Student: The target is a PucR C-terminal helix-turn-helix domain-containing protein from Actinomycetes, possibly just one domain of it.

Target sequence: MSGIARSLARGPELLATLERYYAHDMHRRNTAAALNIHPRTLDYRLQRVRQLTDVDPGSARGVRILSAVVARASSGAWTT

Starting nanobody, numbered sequentially: EVQLVESGGGLVQAGGSLRLSCVASGITLSSSTMAWYRQPPGNERDWVATIFYELTGDADSVKGRFTVSRDNAKNTLYLQMNSLEPEDTATYYCWDAFLRIWGQGTLVTVSS

Folding the sequences together gives this model.
């Protein structure tokens, strides 16, 4: 389990946010609606993810790294 | 009507254990992200532990003493609290990523 996943556990709303963000193809309003939050709250949470992980969830690198974290957690399996 | 109901609190001696439960009515608990928070008397609500699918994490203040788990068949989130200390005295709340409500909480009092 990566150190990124452990860092995000301290903000459980951030893990839920990332899961929905990538499930909704990074669509701001659709993601916020799925989380029952205002889109500005989504923006804040995505910035908090960047602050905690040093990875921008909206970037190509962020998609590769953070979506993998979410996928591994959701599958119940950990791969290297 | 959707409610989160925490239970299992009570008075316990230092070093003791308690198991808290959180049951949702009217909705299935989130399968992805749930957490426990606590509010010590006169203080702000603090994060205690998170479960995200099979991933778990806990706050440094409870490091290794508390275990979060859930039973999806019973729609129940648990917090197993071991080696309790007086500083763990607080009202404990469960949290779900998609609900915008807090329950009444369950009071845990740890006497020395």
């Amino acid at each position: 389990m990566s150190g990124i996943a452990r860092s995000l556990a301290r903000g459980p709303e951030l893990l839920a946010t990332l899961e929905r963000y990538y499930a909704h193809d990074m669509h701001r309003r659709n993601t916020a609606a799925a989380l029952n939050i205002h889109p500005r709250t989504l923006d804040y949470r995505l910035q908090r993810v960047r602050q905690l992980t040093d990875v921008d969830p909206g970037s190509a690198r962020g998609v590769r790294i953070l979506s993998a974290v979410v996928a591994r957690a959701s599958s119940g399996a950990w791969t290297t | 009507e959707v409610q989160l109901v925490e239970s299992g609190g009570g008075l316990v001696q230092a070093g003791g254990s308690l198991r808290l439960s959180c049951v949702a009515s009217g909705i299935t608990l989130s399968s992805s992200t749930m957490a426990w928070y606590r509010q010590p008397p006169g203080n702000e609500r603090d994060w205690v532990a998170t479960i995200f699918y099979e991933l778990t994490g806990d706050a440094d203040s409870v490091k290794g003493r508390f275990t979060v788990s859930r039973d999806n068949a019973k729609n129940t989130l648990y917090l197993q609290m071991n080696s309790l200390e007086p500083e763990d005295t607080a009202t404990y709340y469960c949290w779900d990523a998609f609900l915008r409500i807090w329950g009444q909480g369950t009071l845990v009092t740890v006497s020395s």

Tutor: All structures and effects discussed here come from computation and interface scoring, with no experimental measurement.

Student: What happens when the binder carries F52Y/Y53R/A97I/F98L?

Tutor: The predicted effect is strongly negative. Originally, Phe52 in CDR2 lies against the target's Leu15, Glu19, Val70 and Ala73, and Tyr53 hydrogen-bonds to its Glu19. In CDR3, Phe98 meets the target's Arg20 and Leu35, while Ala97 makes only glancing contact. The mutant has no reliable placement, and no single substitution can be blamed.

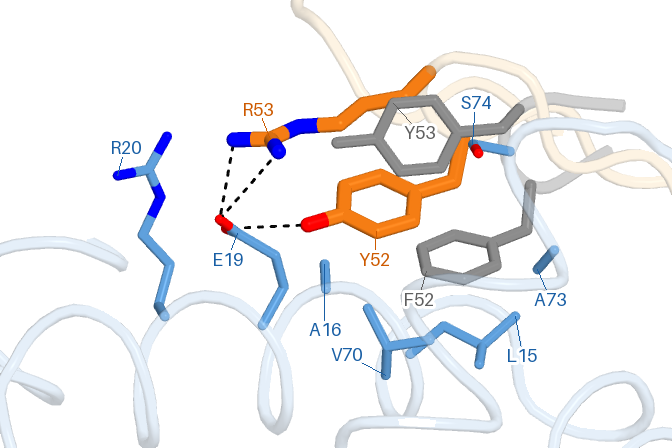
F52Y and Y53R near target Leu15, Glu19 and Ala73, with old side chains gray, new ones orange and target residues blue. The close-ups each come from a single predicted structure, whose polar contacts are dashed; the description keeps to bonds found in a majority of the models.

Student: How does S32T/F52W/G57S/R100H compare?

Tutor: It is inferior to the starting design by the score. Ser32 and Gly57 only graze the target, while Arg100 rests on its Asn36. Tryptophan may be too bulky for the site Phe52 occupies, but the docking is uncertain and the other substitutions could contribute.

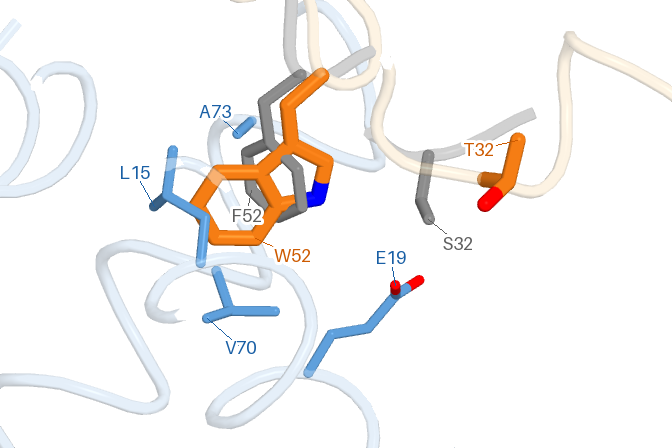
F52W and S32T, overlaid on the starting pose, with target Leu15, Glu19, Val70 and Ala73.

Student: What about Y53E alone?

Tutor: It is predicted to be highly damaging. Besides its hydrogen bond to the target's Glu19, Tyr53 covers Ala73 and Ser74. Glutamate removes the ring and could put a negative charge near another, although no dependable pose emerges to confirm that repulsion.

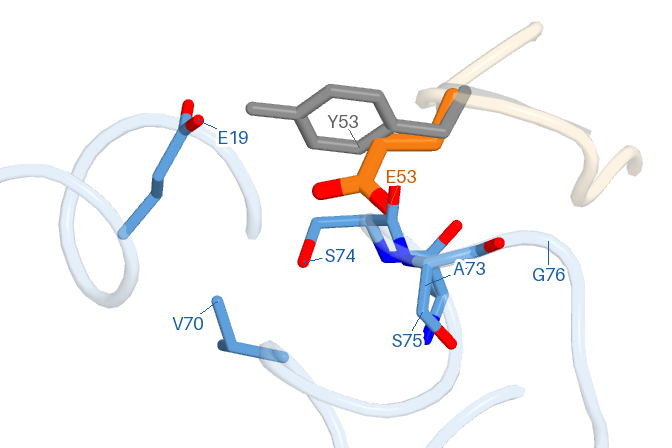
Y53E, overlaid on the starting pose, with target Glu19, Ala73 and Ser74.

Student: And R100F in CDR3?

Tutor: The predicted effect is negative. Arg100 leans on Asn36 in a target loop, a polar neighbor that may suit arginine better than a hydrophobic ring. Where Phe100 would sit remains unresolved.

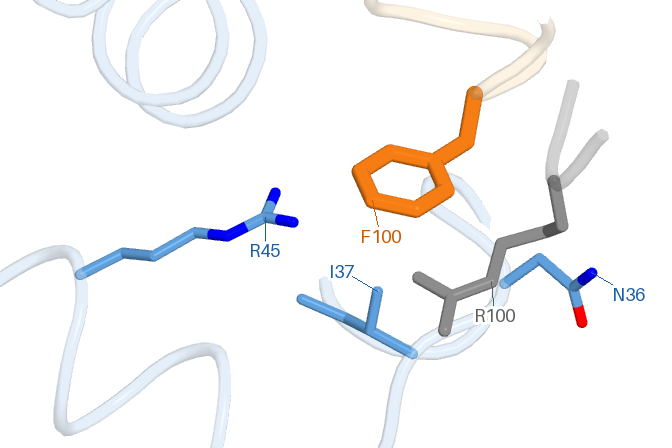
R100F with target Asn36, Ile37 and Arg45.

Student: What does Y53L do?

Tutor: This mutant is far inferior by the score and has no trustworthy pose. Leucine is uncharged, so repulsion cannot be the whole story at this position. Losing the tyrosine's hydrogen bond to target Glu19, or its flat shape, may matter in this design.

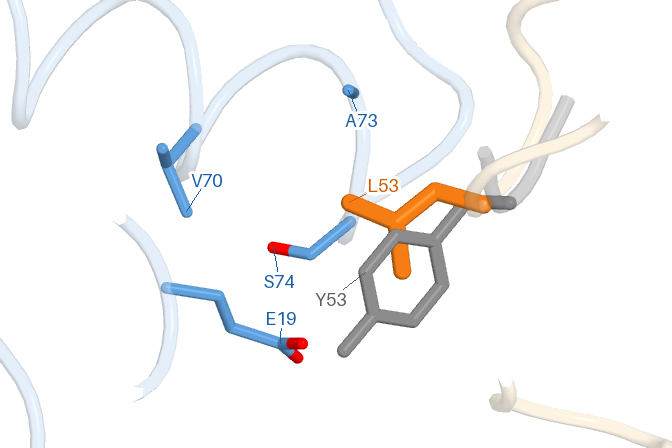
Y53L, overlaid on the starting pose, with target Glu19, Ala73 and Ser74.

Student: How does T50V/Y53F/L55I/G57E fare?

Tutor: It is predicted to be very damaging, with no settled binding geometry. It removes the hydroxyls of Thr50 and Tyr53, residues that hydrogen-bond to the target's Ala9 backbone and Glu19, respectively. It also reshapes Leu55, which touches target Ala5 and Trp78, and adds charge near Ala9. These effects cannot be separated.

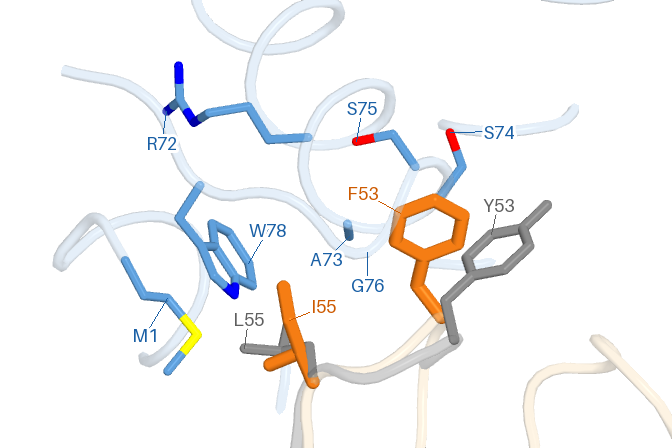
Y53F and L55I, overlaid on the starting pose, with target Ala73, Ser74 and Trp78.

Student: What about L29I/S32N in CDR1?

Tutor: The predicted effect is negative, so the starting design remains the current lead. Ser32 just brushes the target's Glu19, and neither new residue keeps a steady contact. Elsewhere, Phe98 loses target Arg20 and Arg100 loses Asn36. The effect may be indirect, through loop shape.

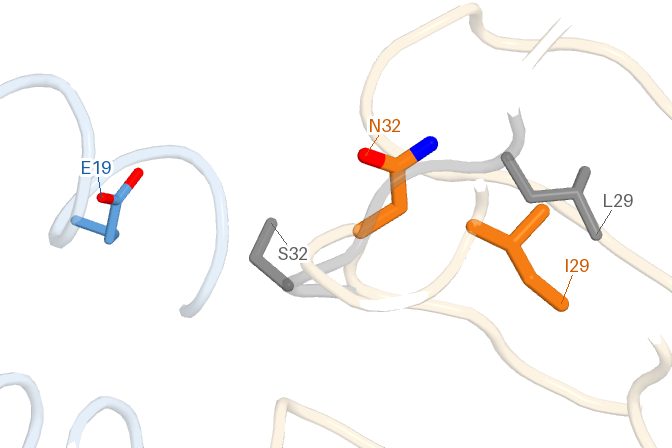
S32N and L29I with target Glu19.

Student: And T33V/E54S?

Tutor: This pair is predicted to be advantageous and becomes the current lead. Val33 swaps threonine's hydroxyl for a methyl, keeping the target's Pro12 and Ala16 and adding Leu15, all nonpolar partners. Where Glu54 lay against target Gly76, Ser54 hydrogen-bonds to the Ala73 backbone, including through its own backbone. Phe98 also gains target Ala16 and Glu19, although Tyr53 loses its hydrogen bond to Glu19. Either substitution could be responsible.

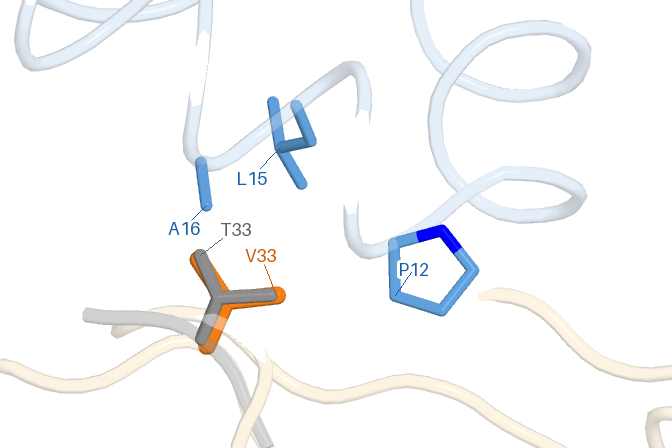
T33V with target Pro12, Leu15 and Ala16.

Student: What does Y53G do on that background?

Tutor: It is superior by the score and is carried forward. With its hydrogen bond already gone, Tyr53 was simply resting on the target's Ala73 and Ser74. Gly53 hardly reaches Ala73, but Phe52 now picks up Ser74. Glycine may give the loop room or flexibility that glutamate and leucine could not, though those were tried on a different background.

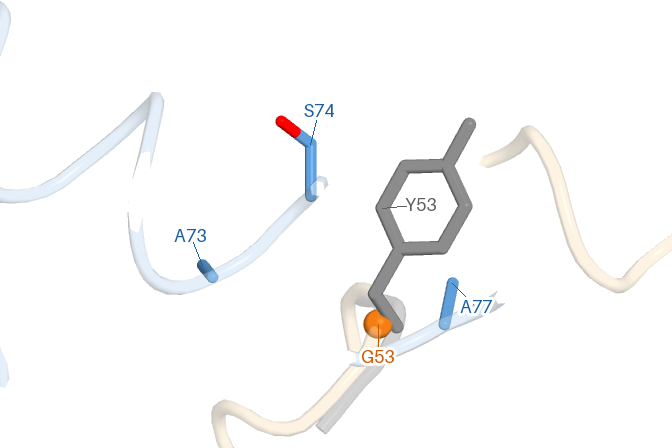
Y53G with target Ala73, Ser74 and Ala77.

Student: And G53V?

Tutor: The predicted effect is sharply negative. Valine makes no more contact with the target's Ala73 than glycine does, while neighboring Ser54 loses its backbone-to-backbone hydrogen bond with Ala73 and its contact with Gly76. A beta-branched residue probably restricts the backbone shape this loop needs.

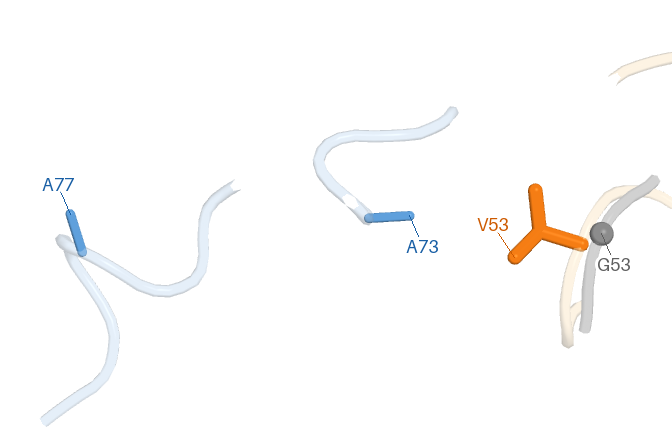
G53V with target Ala73 and Ala77.

Student: What about F52Y by itself?

Tutor: It is predicted to be tolerated, with essentially no change, so Phe52 stays. Tyrosine keeps the target's Leu15, Ala73 and Ser74 but gives up Glu19. Meanwhile, Leu55 gains target Leu15 and Phe98 loses Leu35. The site seems to accept the added hydroxyl without rewarding it.

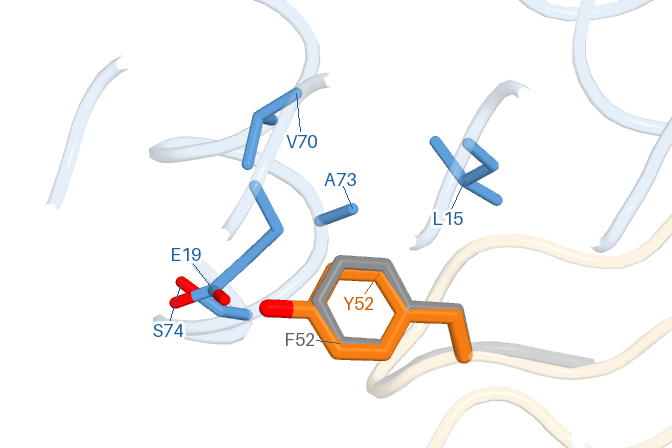
F52Y with target Leu15, Glu19, Ala73 and Ser74.

Student: How does L55W fare?

Tutor: It is far inferior by the score. Leu55 sits against the target's Ala5 and Ala73, and tryptophan extends that to Ala9 and Leu15. However, framework Trp47 loses target Pro12 and Phe98 loses Glu19. The larger ring may gain local contact by shifting the rest of the binder out of place.

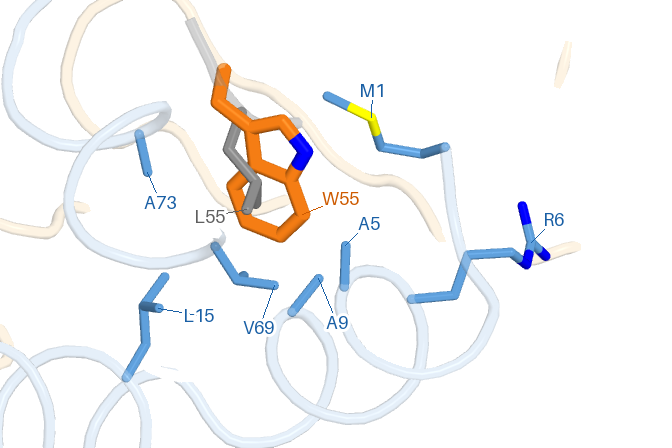
L55W with target Ala5, Ala9, Leu15 and Ala73.

Student: What happens with A97F?

Tutor: It is predicted to be severely damaging. In the current lead, Ala97 touches the target's Pro12, whereas the mutant cannot be placed with confidence. A rigid, bulky ring may fit poorly against that helix.

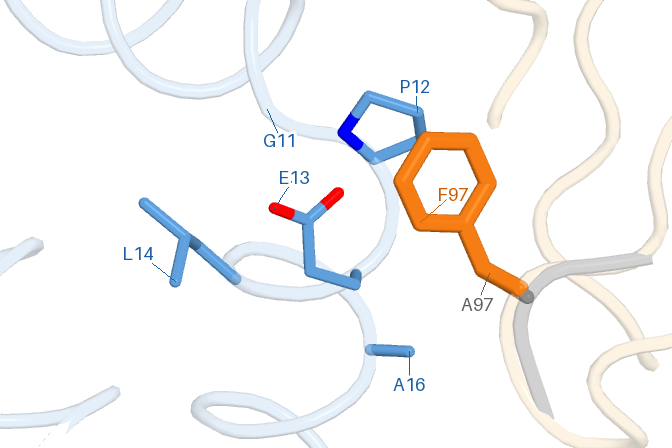
A97F, overlaid on the current lead's pose, with target Pro12, Glu13 and Ala16.

Student: And V33W/G57W?

Tutor: The predicted effect is strongly negative, and the binder docks differently. Val33 fitted against the target's Pro12, Leu15 and Ala16, but Trp33 meets Glu19, Tyr22, Ser67 and Val70. Position 57 moves from beside target Ala9 to Arg64. The original arrangement probably cannot accommodate one or both tryptophans.

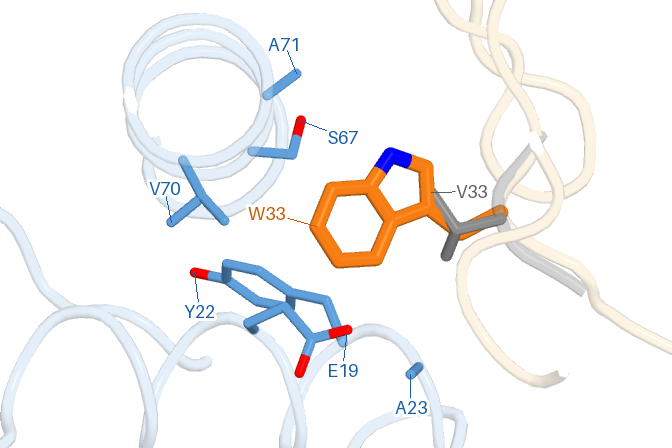
V33W, with the earlier binder overlaid on the mutant's pose, near target Glu19, Tyr22, Ser67 and Val70.

Student: What does A97E do?

Tutor: It is predicted to be advantageous and joins the current lead. Glu97 keeps alanine's contact with the target's Pro12, adds Glu13 and Ala16, and forms a salt bridge with Arg45. That pairing plausibly outweighs the like charge of nearby Glu13, and phenylalanine could not offer it. The surroundings adjust too: Trp47 and Thr50 gain target Gly11, while Trp47 loses Pro12 and a hydrogen bond to the Ala9 backbone, and Val33 loses Leu15.

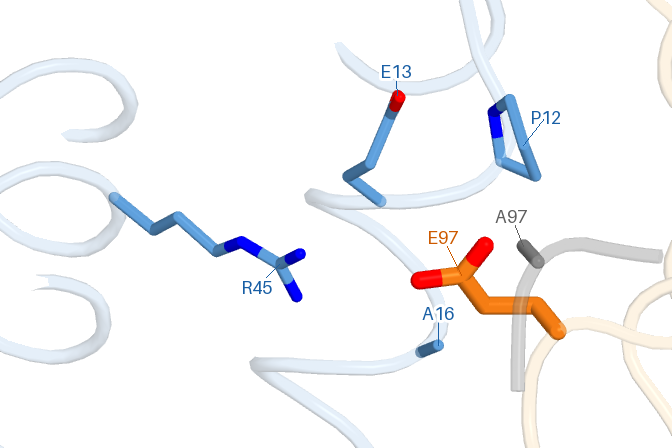
A97E with target Pro12, Glu13, Ala16 and Arg45.

Student: How about V33L/F52K/S54A/F98I?

Tutor: This mutant is much inferior by the score, and its placement is unreliable. It enlarges Val33 beside the target's Pro12, removes the hydroxyl from Ser54, and replaces both phenylalanine rings. Lysine seems ill-suited to the largely nonpolar site around target Leu15, Val70 and Ala73, and isoleucine may not span Ala16, Glu19, Arg20 and Leu35 as Phe98 does. The individual costs are unknown.

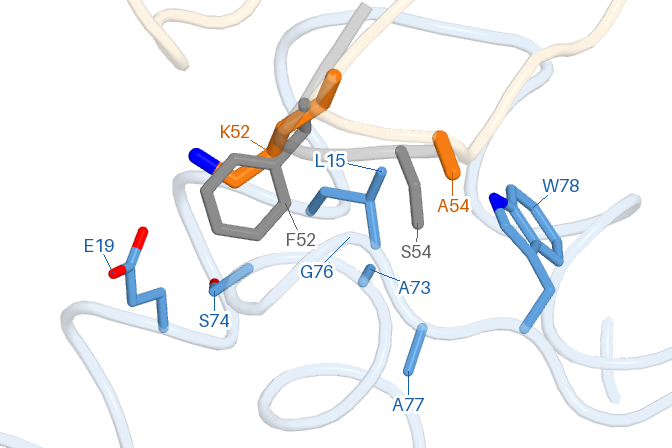
F52K and S54A with target Leu15, Glu19, Ala73 and Gly76.

Student: What about S30R?

Tutor: It is predicted to be tolerated, with a neutral effect, and the current lead stands. Neither serine nor arginine makes a lasting target contact from this CDR1 position, so the added charge apparently finds no partner.

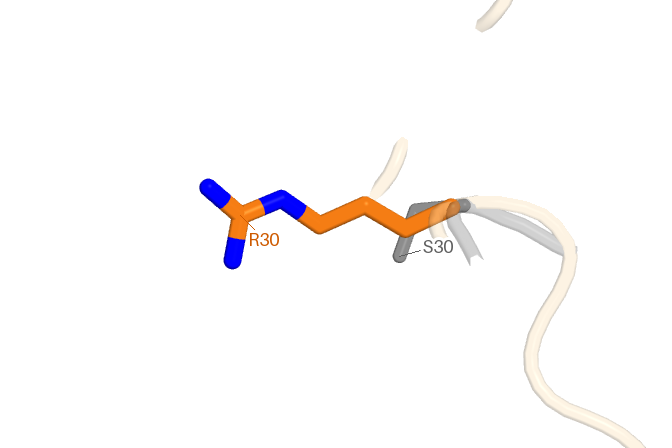
S30R, with no target residue close enough to be drawn.

Student: And L29V/S30R/T56I/L99T?

Tutor: The predicted effect is positive, and all these substitutions are kept. Arg30 now lies against the target's Ala77 and Trp78, and the binder's framework Arg70 gains a hydrogen bond to the Ala77 backbone and contact with Thr80. Val29 stays clear of the target, Ile56 skims its Ala9 as threonine did, and Thr99 newly brushes its Asn36. Since S30R alone was neutral, the gain appears to need at least one companion, perhaps to reposition the loop.

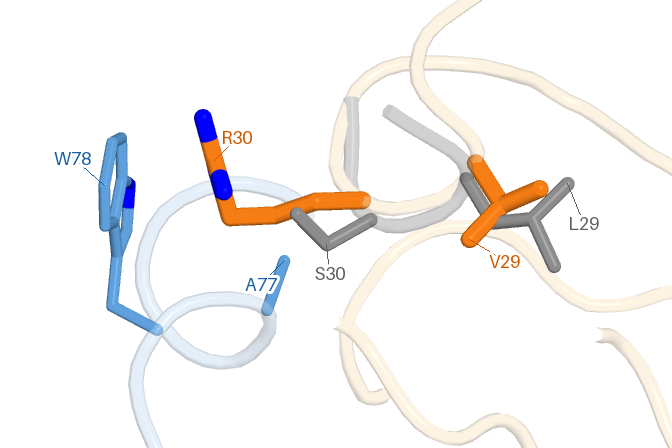
S30R and L29V with target Ala77 and Trp78.

Student: Which design comes out best overall?

Tutor: That one, which is far superior to the start by the score and has a confidently predicted interface. It carries L29V/S30R/T33V/Y53G/E54S/T56I/A97E/L99T.

Final sequence: EVQLVESGGGLVQAGGSLRLSCVASGITVRSSVMAWYRQPPGNERDWVATIFGSLIGDADSVKGRFTVSRDNAKNTLYLQMNSLEPEDTATYYCWDEFTRIWGQGTLVTVSS

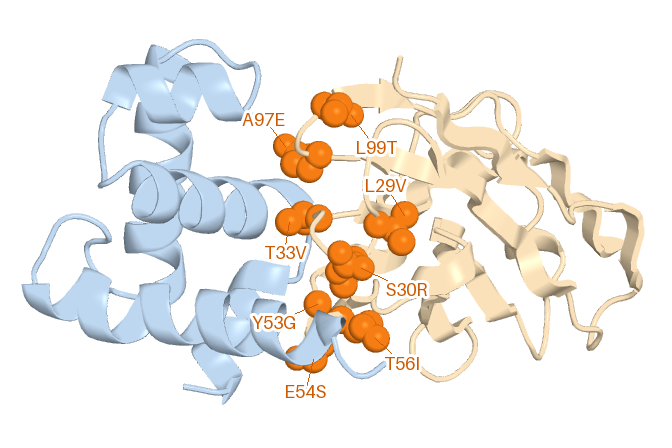
The whole final complex, with the target pale blue, the binder pale orange and side chains that differ from the start as orange spheres.

Student: So what does this target want from a binder?

Tutor: The predictions favor a close, mostly nonpolar fit around the target's Pro12, supplied by the binder's Val33, Ala35, Tyr37, Thr50 and Trp95, with Trp47 alongside. They favor an aromatic ring at binder position 52, phenylalanine or tyrosine, against target Leu15 and Ala73, with the moderately sized Leu55 nearby. Phe98 covers the target's Ala16, Glu19, Arg20 and Leu35, though it was never changed alone.

In CDR2, they favor glycine at 53 next to Ser54, whose backbone bonds to that of target Ala73. Around the core, the modelled salt bridges join binder Glu97 to target Arg45 and binder Asp60 to target Arg10. The binder's Arg100 rests on target Asn36, and its Arg30 and Arg70 engage the target's C-terminal end.

The predictions argue against valine, leucine or glutamate at 53, tryptophan at 55, phenylalanine at 97 or 100, and tryptophans at 33 and 57 together. Extra bulk appears to be a poor trade when it disturbs the backbone hydrogen bond or the fit around the target's Pro12.